# Fitting a minibinder to a cytochrome c5 family protein

The target is a bacterial protein of the cytochrome c5 family, a group of heme-carrying electron carriers. The sequence used here may be a single domain of it.

Target sequence: MPKSGTELFDQACSACHGQGIGGAPRAGDKAAWRARIAQGKAMLYEHALKGFQGSAGLMPPKGGRTDAPDDLVKQAVDHMVQMAQ

The binder begins as a 93-residue design with two main helices: SPADNLNPADKRLIVRFLRNMIRVYIRLMRRGEVAVAEVRMVLRTVRHILREVASVLSRRDVRELRRLIREMKREFRKLKRRKGVPDDDDDDN

A model of the two together, with the target as the first chain:
Amino acid sequence: MPKSGTELFDQACSACHGQGIGGAPRAGDKAAWRARIAQGKAMLYEHALKGFQGSAGLMPPKGGRTDAPDDLVKQAVDHMVQMAQ
Amino acid sequence: SPADNLNPADKRLIVRFLRNMIRVYIRLMRRGEVAVAEVRMVLRTVRHILREVASVLSRRDVRELRRLIREMKREFRKLKRRKGVPDDDDDDN
């Protein structure tokens, strides 16, 4: 089990968010993240925890790491938000 | 395409990601521990990602992932029958 949101991102979330696979907004792409961040962090957390079907693609619940605790997934979201600001 | 930017470590991570996710959901379905709607979302996600990356993965990895997806589709049909949910043509595509 990864011990931080950064570690979870590196081990799992970056599979799609590293290079934008599957329509995922690329980590560090400020333009792609601006509208998503504007929706509010609560919405970002909900989409990450429950999964999200958007116009650009689909995100599975917890990015496929269903064994990860909710707080760790939220930390991974925080990591990606920080990279896009 | 974003798939063209993948280095060998990225490819290994994607293959492991897909393999693990498919296997987890097969187990959850066999135990009855997952909702039909969640499996439908995950199955669509897995198929979408594989379509995008298949041309840059090894033939061996693509063959393994397609076999796992077929197994996942079979378990999903069983889950839908147990829950009384009608088949959706998109589920089998």
């Amino acid at each position: 089990m990864p011990k931080s949101g950064t570690e979870l991102f590196d081990q799992a979330c970056s599979a799609c968010h590293g290079q934008g696979i599957g329509g995922a907004p690329r980590a560090g792409d400020k333009a792609a993240w601006r509208a998503r961040i504007a929706q509010g962090k609560a919405m970002l957390y909900e989409h990450a925890l429950k999964g999200f079907q958007g116009s650009a693609g689909l995100m599975p619940p917890k990015g496929g790491r269903t064994d990860a605790p909710d707080d760790l997934v939220k930390q991974a979201v925080d990591h990606m938000v920080q990279m896009a600001q | 395409s974003p798939a063209d930017n993948l280095n060998p470590a990225d490819k290994r991570l994607i293959v492991r990601f897909l393999r693990n996710m498919i296997r987890v959901y097969i187990r959850l379905m066999r135990r009855g521990e997952v909702a039909v709607a969640e499996v439908r979302m995950v199955l669509r996600t897995v198929r979408h990602i594989l379509r995008e990356v298949a041309s840059v993965l090894s033939r061996r990895d693509v063959r393994e992932l397609r076999r796992l997806i077929r197994e996942m589709k079979r378990e999903f049909r069983k889950l839908k029958r147990r829950k009384g949910v009608p088949d959706d043509d998109d589920d089998d595509n």

The site spans two stretches of the target: a helical region and loop from Asp10 to Gly22, and a run of mostly strands and loops from Lys50 to Thr66.

None of these binders has been made or tested, so every structure and outcome is a prediction. Each step mutates the baseline, meaning the best binder so far, and is compared with it. The first baseline has no reliably modelled position on the target.

## Step 1: valine in place of Ile14, phenylalanine in place of Tyr25, lysine in place of Arg44

Q: What do conservative swaps across both binder helices do?

A: Predicted affinity decreases, and the baseline stays. The mutations remove a methylene, remove a hydroxyl and exchange one positive group for another. Neither version docks convincingly, so contacts cannot explain the loss.

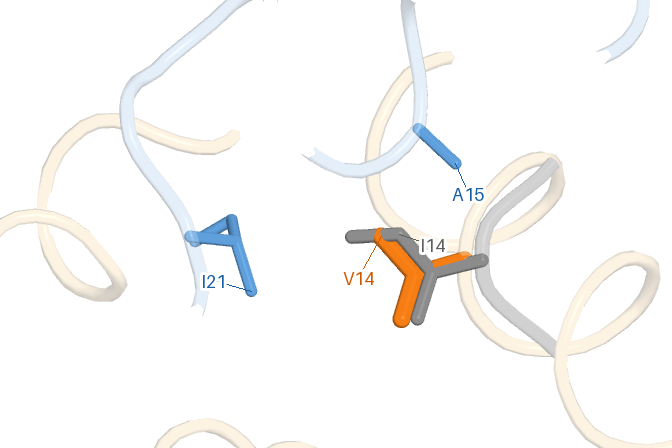
Valine in place of Ile14 beside target Ala15 and Ile21, with the old side chain gray, the new one orange and the target's residues blue. Throughout, dashed lines are the polar contacts of just the one model drawn; the discussion ignores those that don't recur across predictions.

## Step 2: tryptophan in place of Ile14, tyrosine in place of Thr45, valine in place of Glu52

Q: How does the binder fare with an aromatic ring added to each helix and an acid removed from the second?

A: The trio lowers predicted affinity and is dropped. It adds hydrophobic surface, but the binder's position remains uncertain and no single mutation can be blamed.

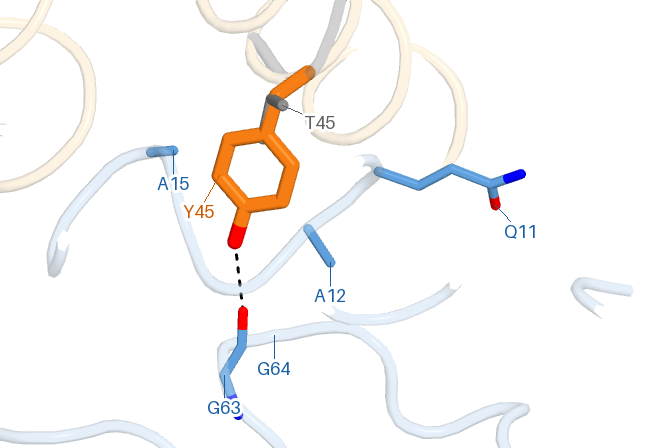
Tyrosine in place of Thr45 near target Gln11, Ala12, Ala15, Gly63 and Gly64, with the old binder overlaid on the new pose.

## Step 3: leucine in place of Tyr25

Q: What if this first-helix ring becomes a smaller, aliphatic side chain?

A: Predicted affinity is essentially unchanged, so tyrosine stays. With docking still unresolved, this says little about what the position prefers.

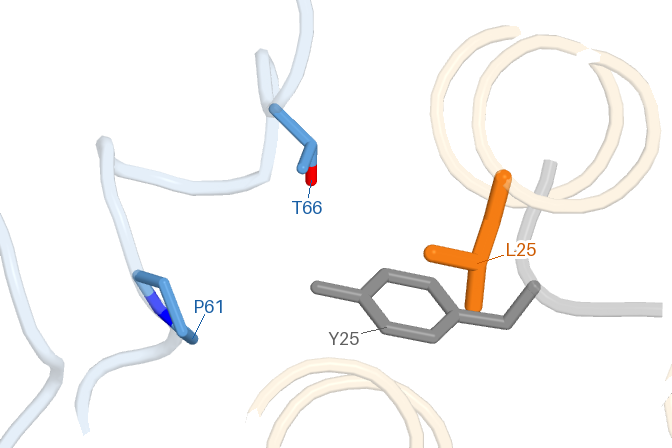
Leucine in place of Tyr25, shown with target Pro61 and Thr66.

## Step 4: lysine in place of Met21

Q: How does a positive charge do midway along the first helix?

A: Predicted affinity falls, and methionine is retained. Both side chains are long and flexible, but lysine is costly to bury. That is only a possible reason, since neither model gives trustworthy contacts.

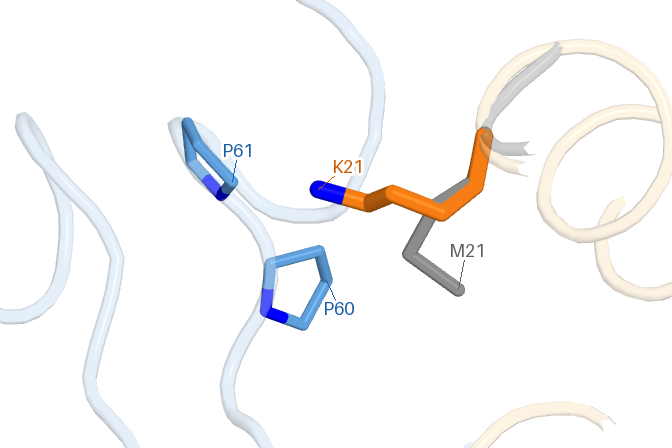
Lysine in place of Met21 near target Pro60 and Pro61, with the old binder overlaid on the new pose.

## Step 5: tyrosine in place of Arg16, leucine in place of Met21

Q: What comes of putting two uncharged residues into the first helix?

A: Predicted affinity holds about level, and the baseline stands. The binder still finds no definite placement. Position 21 may accept leucine more readily than lysine, though the accompanying tyrosine clouds the comparison.

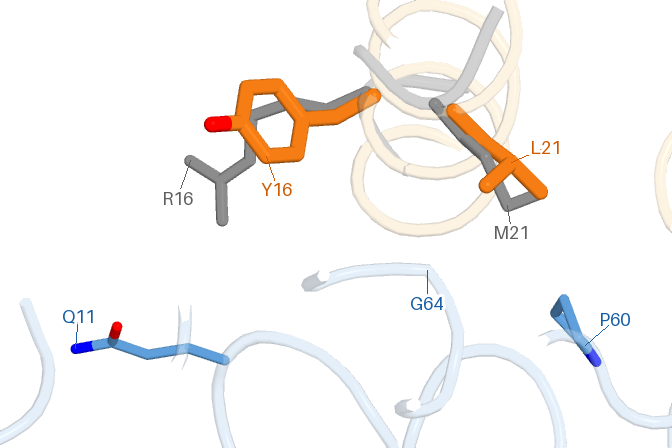
Tyrosine in place of Arg16 and leucine in place of Met21, with target Gln11, Pro60 and Gly64.

## Step 6: methionine in place of Phe17

Q: What happens when a flexible chain replaces this first-helix ring?

A: There is no real change in predicted affinity, and phenylalanine remains. Where the baseline has no dependable contacts, methionine grazes the target's Ala15, Cys16 and Gly63, apparently too lightly to matter.

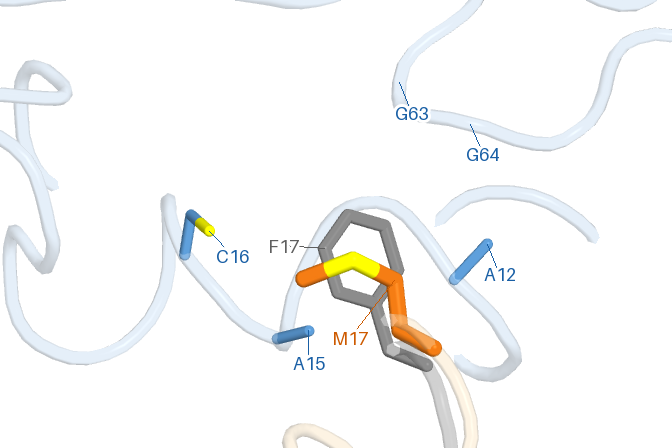
Methionine in place of Phe17 among target Ala12, Ala15, Cys16, Gly63 and Gly64.

## Step 7: methionine in place of Ala3, phenylalanine in place of Tyr25

Q: How does a longer side chain in the opening loop combine with losing a hydroxyl on the first helix?

A: Predicted affinity decreases, so neither is kept. Phe25 has now appeared in two losing combinations, but never alone, and the uncertain docking offers no explanation.

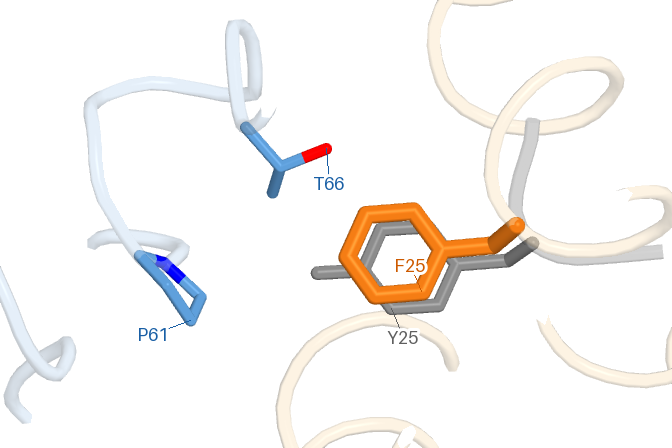
Phenylalanine in place of Tyr25, shown with target Pro61 and Thr66.

## Step 8: aspartate in place of Val24

Q: What does an acid do at this hydrophobic position on the first helix?

A: Predicted affinity increases, and Asp24 enters the baseline. The binder now has a defined placement, with the aspartate hydrogen-bonded to Thr66 in a target loop. A carboxylate can accept a hydrogen bond where valine's side chain cannot, which may help settle the helix.

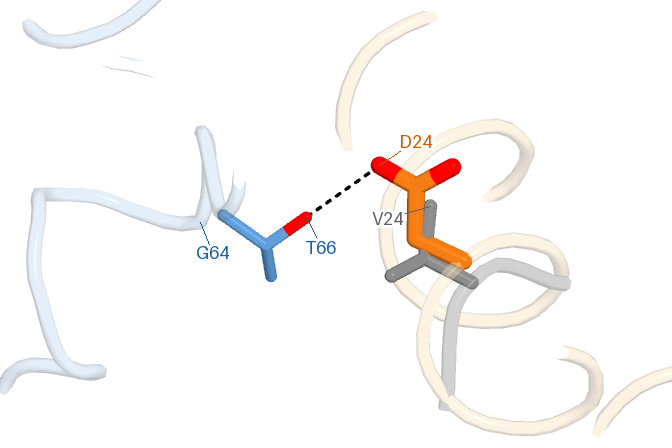
Aspartate in place of Val24, with target Gly64 and Thr66.

## Step 9: isoleucine in place of Thr45

Q: What follows from making this second-helix residue larger and nonpolar?

A: Predicted affinity rises, and Ile45 is carried forward. Threonine rests against the target's Leu58 and Pro60; isoleucine keeps those and reaches Gln53 and Met59 too. This largely hydrophobic patch plausibly suits a hydrocarbon better than a hydroxyl.

Other contacts shift. Binder His48 moves from target Gly22 to Leu58, binder Phe17 takes over from Ile49 against target Cys16, and binder Val42 meets target Pro61.

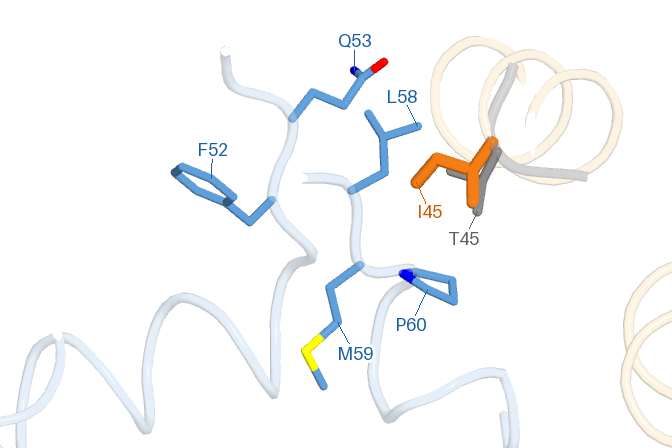
Isoleucine in place of Thr45, with target Phe52, Gln53, Leu58, Met59 and Pro60.

## Step 10: serine in place of Ala3, leucine in place of Phe17, tyrosine in place of Asp24

Q: What results from changing the opening loop and two first-helix positions together?

A: Predicted affinity drops, and all three are discarded. Leucine lies against target Ala12, giving up phenylalanine's contacts with Ala15, Cys16 and Gly63. Tyrosine touches target Thr66 without aspartate's hydrogen bond, while serine, like alanine, only skims target Ile21.

Binder Asn5 gains target Gln19, but binder Leu13, Leu28 and Glu38 lose their packing. The helix mutations are the likelier causes, though their shares cannot be separated.

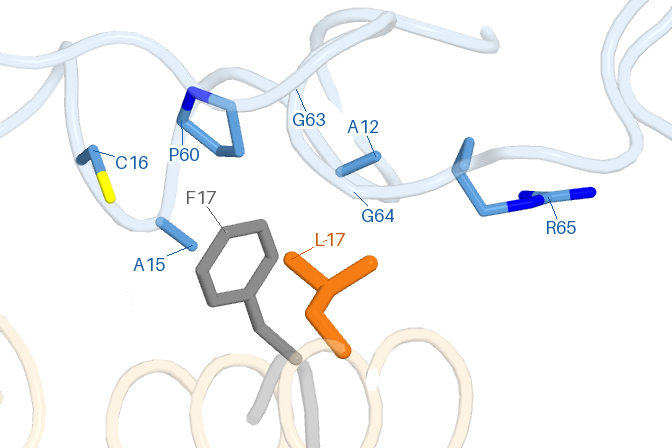
Leucine in place of Phe17, with target Ala12, Ala15, Cys16, Pro60 and Gly63 through Arg65.

## Step 11: phenylalanine in place of Leu6, arginine in place of Glu52

Q: What about a ring in the opening loop plus a charge reversal on the second helix?

A: Predicted affinity decreases sharply, and the pair is rejected. In the baseline, Leu6 sits against target Gln19 and Ile21, while Glu52 leans on Ile21 and hydrogen-bonds to the backbone of Gly22. The mutant no longer docks reliably. Extra bulk or the reversed charge could each disturb this shared corner of the site.

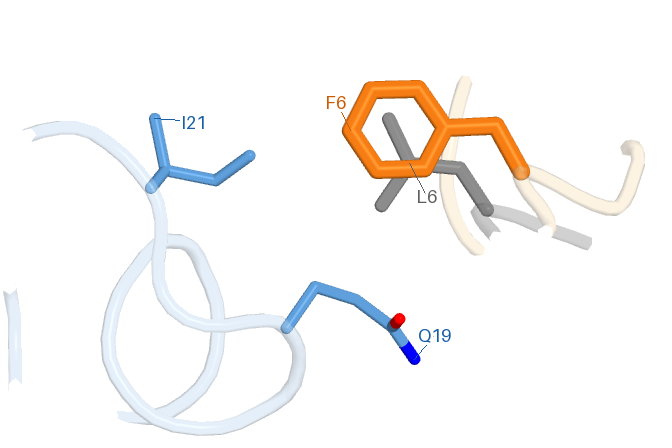
Phenylalanine in place of Leu6, with target Gln19 and Ile21.

## Step 12: serine in place of Met41

Q: How does a small polar residue do at this second-helix position?

A: The decrease in predicted affinity is large, so Met41 stays. Methionine stretches across the target's Gly51, Gln53 and Pro61, whereas serine just brushes Gln53. This mutation comes alone, and the lost reach and nonpolar surface are its likely cost.

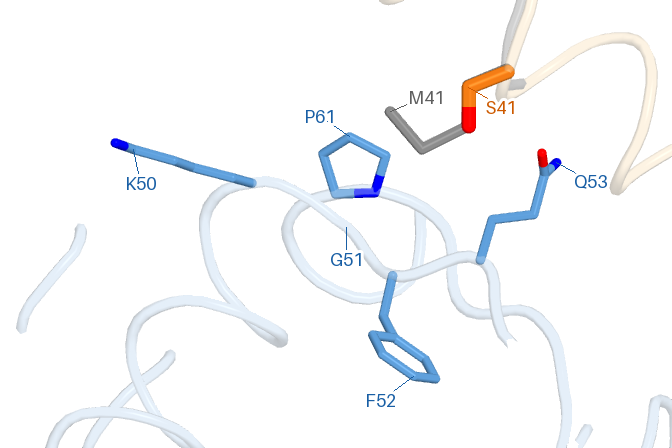
Serine in place of Met41, with target Lys50 through Gln53 and Pro61.

## Step 13: arginine in place of Leu28

Q: What does a long, charged side chain do late in the first helix?

A: Predicted affinity goes down, and leucine is kept. Leucine nestles against target Thr66, which arginine scarcely reaches. Threonine has a methyl group as well as a hydroxyl, and a compact nonpolar neighbour may fit it better.

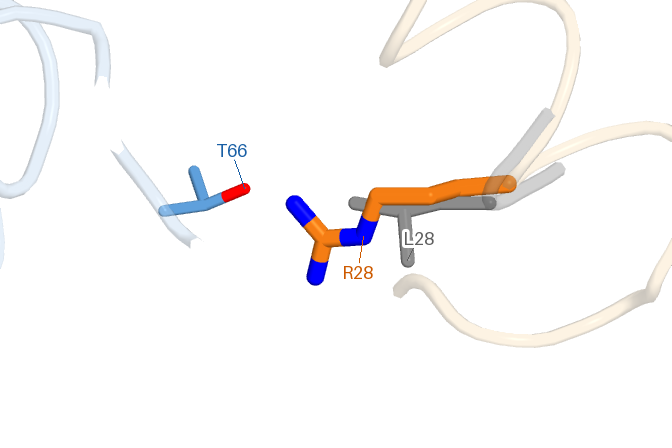
Arginine in place of Leu28, beside target Thr66.

## Step 14: phenylalanine in place of Leu28, glutamate in place of Arg44

Q: What if position 28 turns aromatic while a second-helix charge flips?

A: Predicted affinity falls steeply, leaving the baseline as it is. Phenylalanine still meets target Thr66, and glutamate, like arginine, has only glancing contact with target Gln53. Elsewhere, binder Phe17 gains target Pro60, binder Pro2 loses target Gly20, and binder Ile45 loses target Met59. These modest shifts do not explain so large a loss.

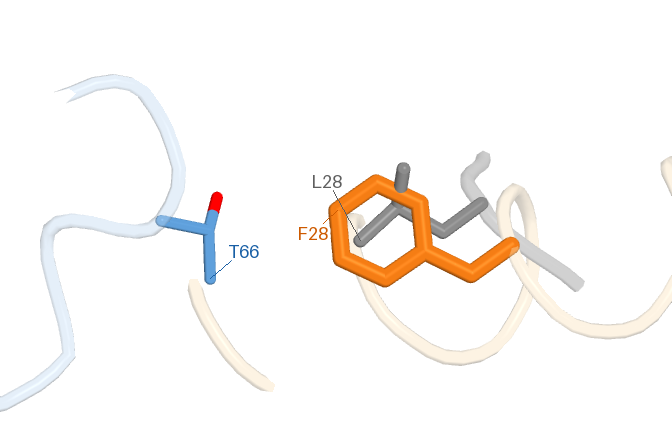
Phenylalanine in place of Leu28, beside target Thr66.

## Step 15: glutamate in place of Asp10, tryptophan in place of Phe17

Q: What happens when two first-helix residues grow but keep their character?

A: Predicted affinity increases, and both join the baseline. Aspartate hardly reaches target Gln19, but the longer glutamate lies against it and forms a hydrogen bond.

Tryptophan keeps phenylalanine's contacts with target Ala15, Cys16 and Gly63 and extends to Ala12 and Pro60. It also hydrogen-bonds to the Gly63 backbone, something its ring NH allows. Binder Ile49 gains target Ile21 as well. Either mutation could contribute to the gain.

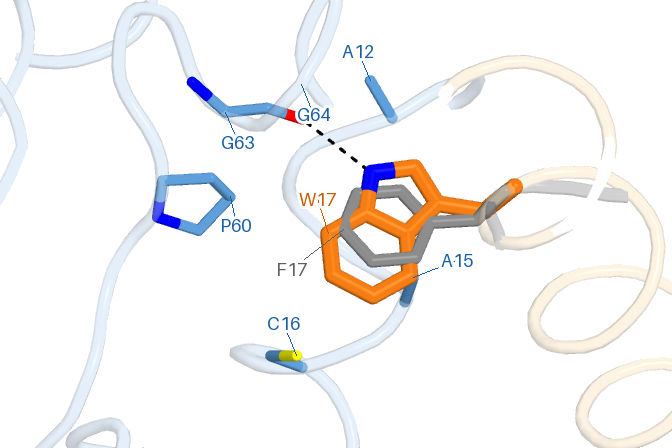
Tryptophan in place of Phe17, with target Ala12, Ala15, Cys16, Pro60, Gly63 and Gly64.

## Step 16: glutamate in place of Pro2, isoleucine in place of Glu52

Q: What is the effect of moving an acid from the second helix to the opening loop?

A: Predicted affinity decreases, and neither mutation is adopted. Glu2 replaces proline's faint contacts around target Gly20 with a hydrogen bond to the Gly22 backbone. Ile52 loses its predecessor's bond to that same backbone and only skims target Ile21 and Gly22.

Binder Val42, Ile45 and Val53 also lose packing against target Pro61, Gln53 and Ile21, respectively. The relocated hydrogen bond may hold the second helix less well.

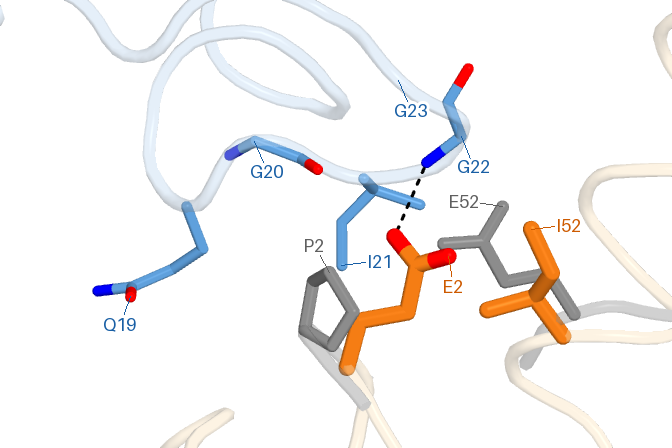
Glutamate in place of Pro2 and isoleucine in place of Glu52, with target Gln19 through Gly23.

## Step 17: phenylalanine in place of Trp17

Q: What does the original ring do at position 17 with Glu10 still present?

A: Predicted affinity is lower, so tryptophan remains. Phenylalanine keeps target Ala15 and Cys16 but loses Ala12, Pro60 and Gly63, including the hydrogen bond. This isolates a benefit from tryptophan, probably because it bridges both stretches of the site. Glu10's own contribution remains unknown.

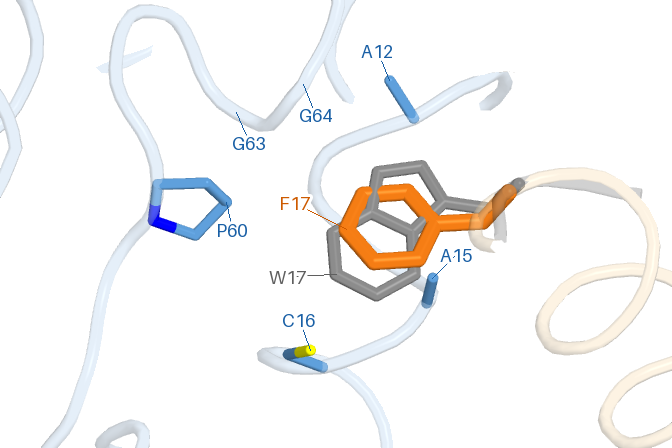
Phenylalanine in place of Trp17, with target Ala12, Ala15, Cys16, Pro60, Gly63 and Gly64.

## Step 18: serine in place of Ala3

Q: What does this opening-loop mutation do on its own?

A: Predicted affinity stays about the same, and alanine is retained. Both residues merely graze target Ile21. This supports the inference that the helix mutations caused the loss in step 10, although the baseline has since changed.

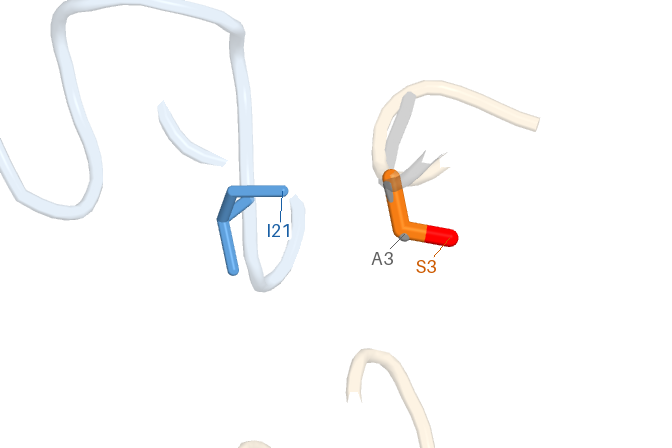
Serine in place of Ala3, beside target Ile21.

## Step 19: leucine in place of Ile14, alanine in place of Val46, asparagine in place of Asp87

Q: How does the binder respond to one mutation in each helix and another in the tail?

A: Predicted affinity increases, and all three are kept. Leucine sits against target Ala15 just as isoleucine does. Positions 46 and 87 have no persistent target contact before or after, and binder Val42 loses target Pro61, so contacts do not account for the gain. Leucine and alanine both favor helices more than the residues they replace, which might help.

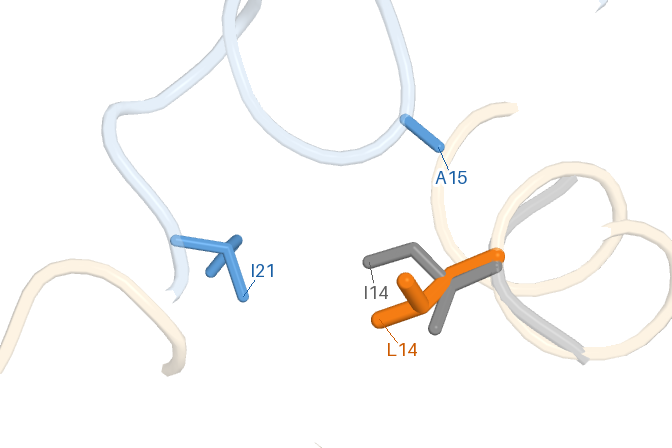
Leucine in place of Ile14, with target Ala15 and Ile21.

## The final design

The step 19 binder is the best overall, with a confidently modelled interface and predicted affinity far above the start. It carries Glu10, Leu14, Trp17, Asp24, Ile45, Ala46 and Asn87.

Final sequence: SPADNLNPAEKRLLVRWLRNMIRDYIRLMRRGEVAVAEVRMVLRIARHILREVASVLSRRDVRELRRLIREMKREFRKLKRRKGVPNDDDDDN

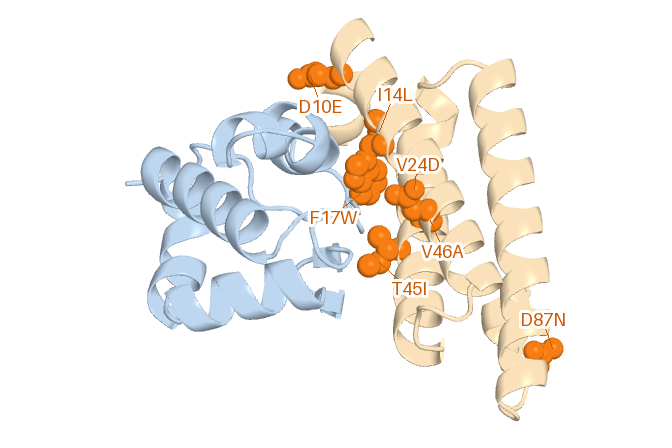
The whole final complex, with the target pale blue, the binder pale orange and the side chains that differ from the start as orange spheres.

## What this target wants from a binder

The predictions favor a nonpolar centre shared between two helices. The clearest preferences are tryptophan at binder position 17, spanning target Ala15 to Pro60 and bonding to Gly63; isoleucine at 45, on the target's Leu58–Pro60 patch; and a long side chain such as methionine at 41, across target Gly51, Gln53 and Pro61.

Near target Thr66, they favor leucine at binder position 28 and aspartate over valine at 24, although the aspartate's hydrogen bond is not evident in the final model. At the other end, binder Leu6, Ile49 and Val53 gather around target Ile21, while binder Glu10 and Glu52 hydrogen-bond to target Gln19 and Gly22. Support for those glutamates comes only from combined mutations, though every combination that replaces Glu52 lowers predicted affinity.

The predictions argue against going back to phenylalanine at binder position 17, shrinking 41 to serine, or putting a positive charge at 21 or 28. The largest predicted losses also warn against pairing Phe6 with Arg52, or Phe28 with Glu44, on the binder.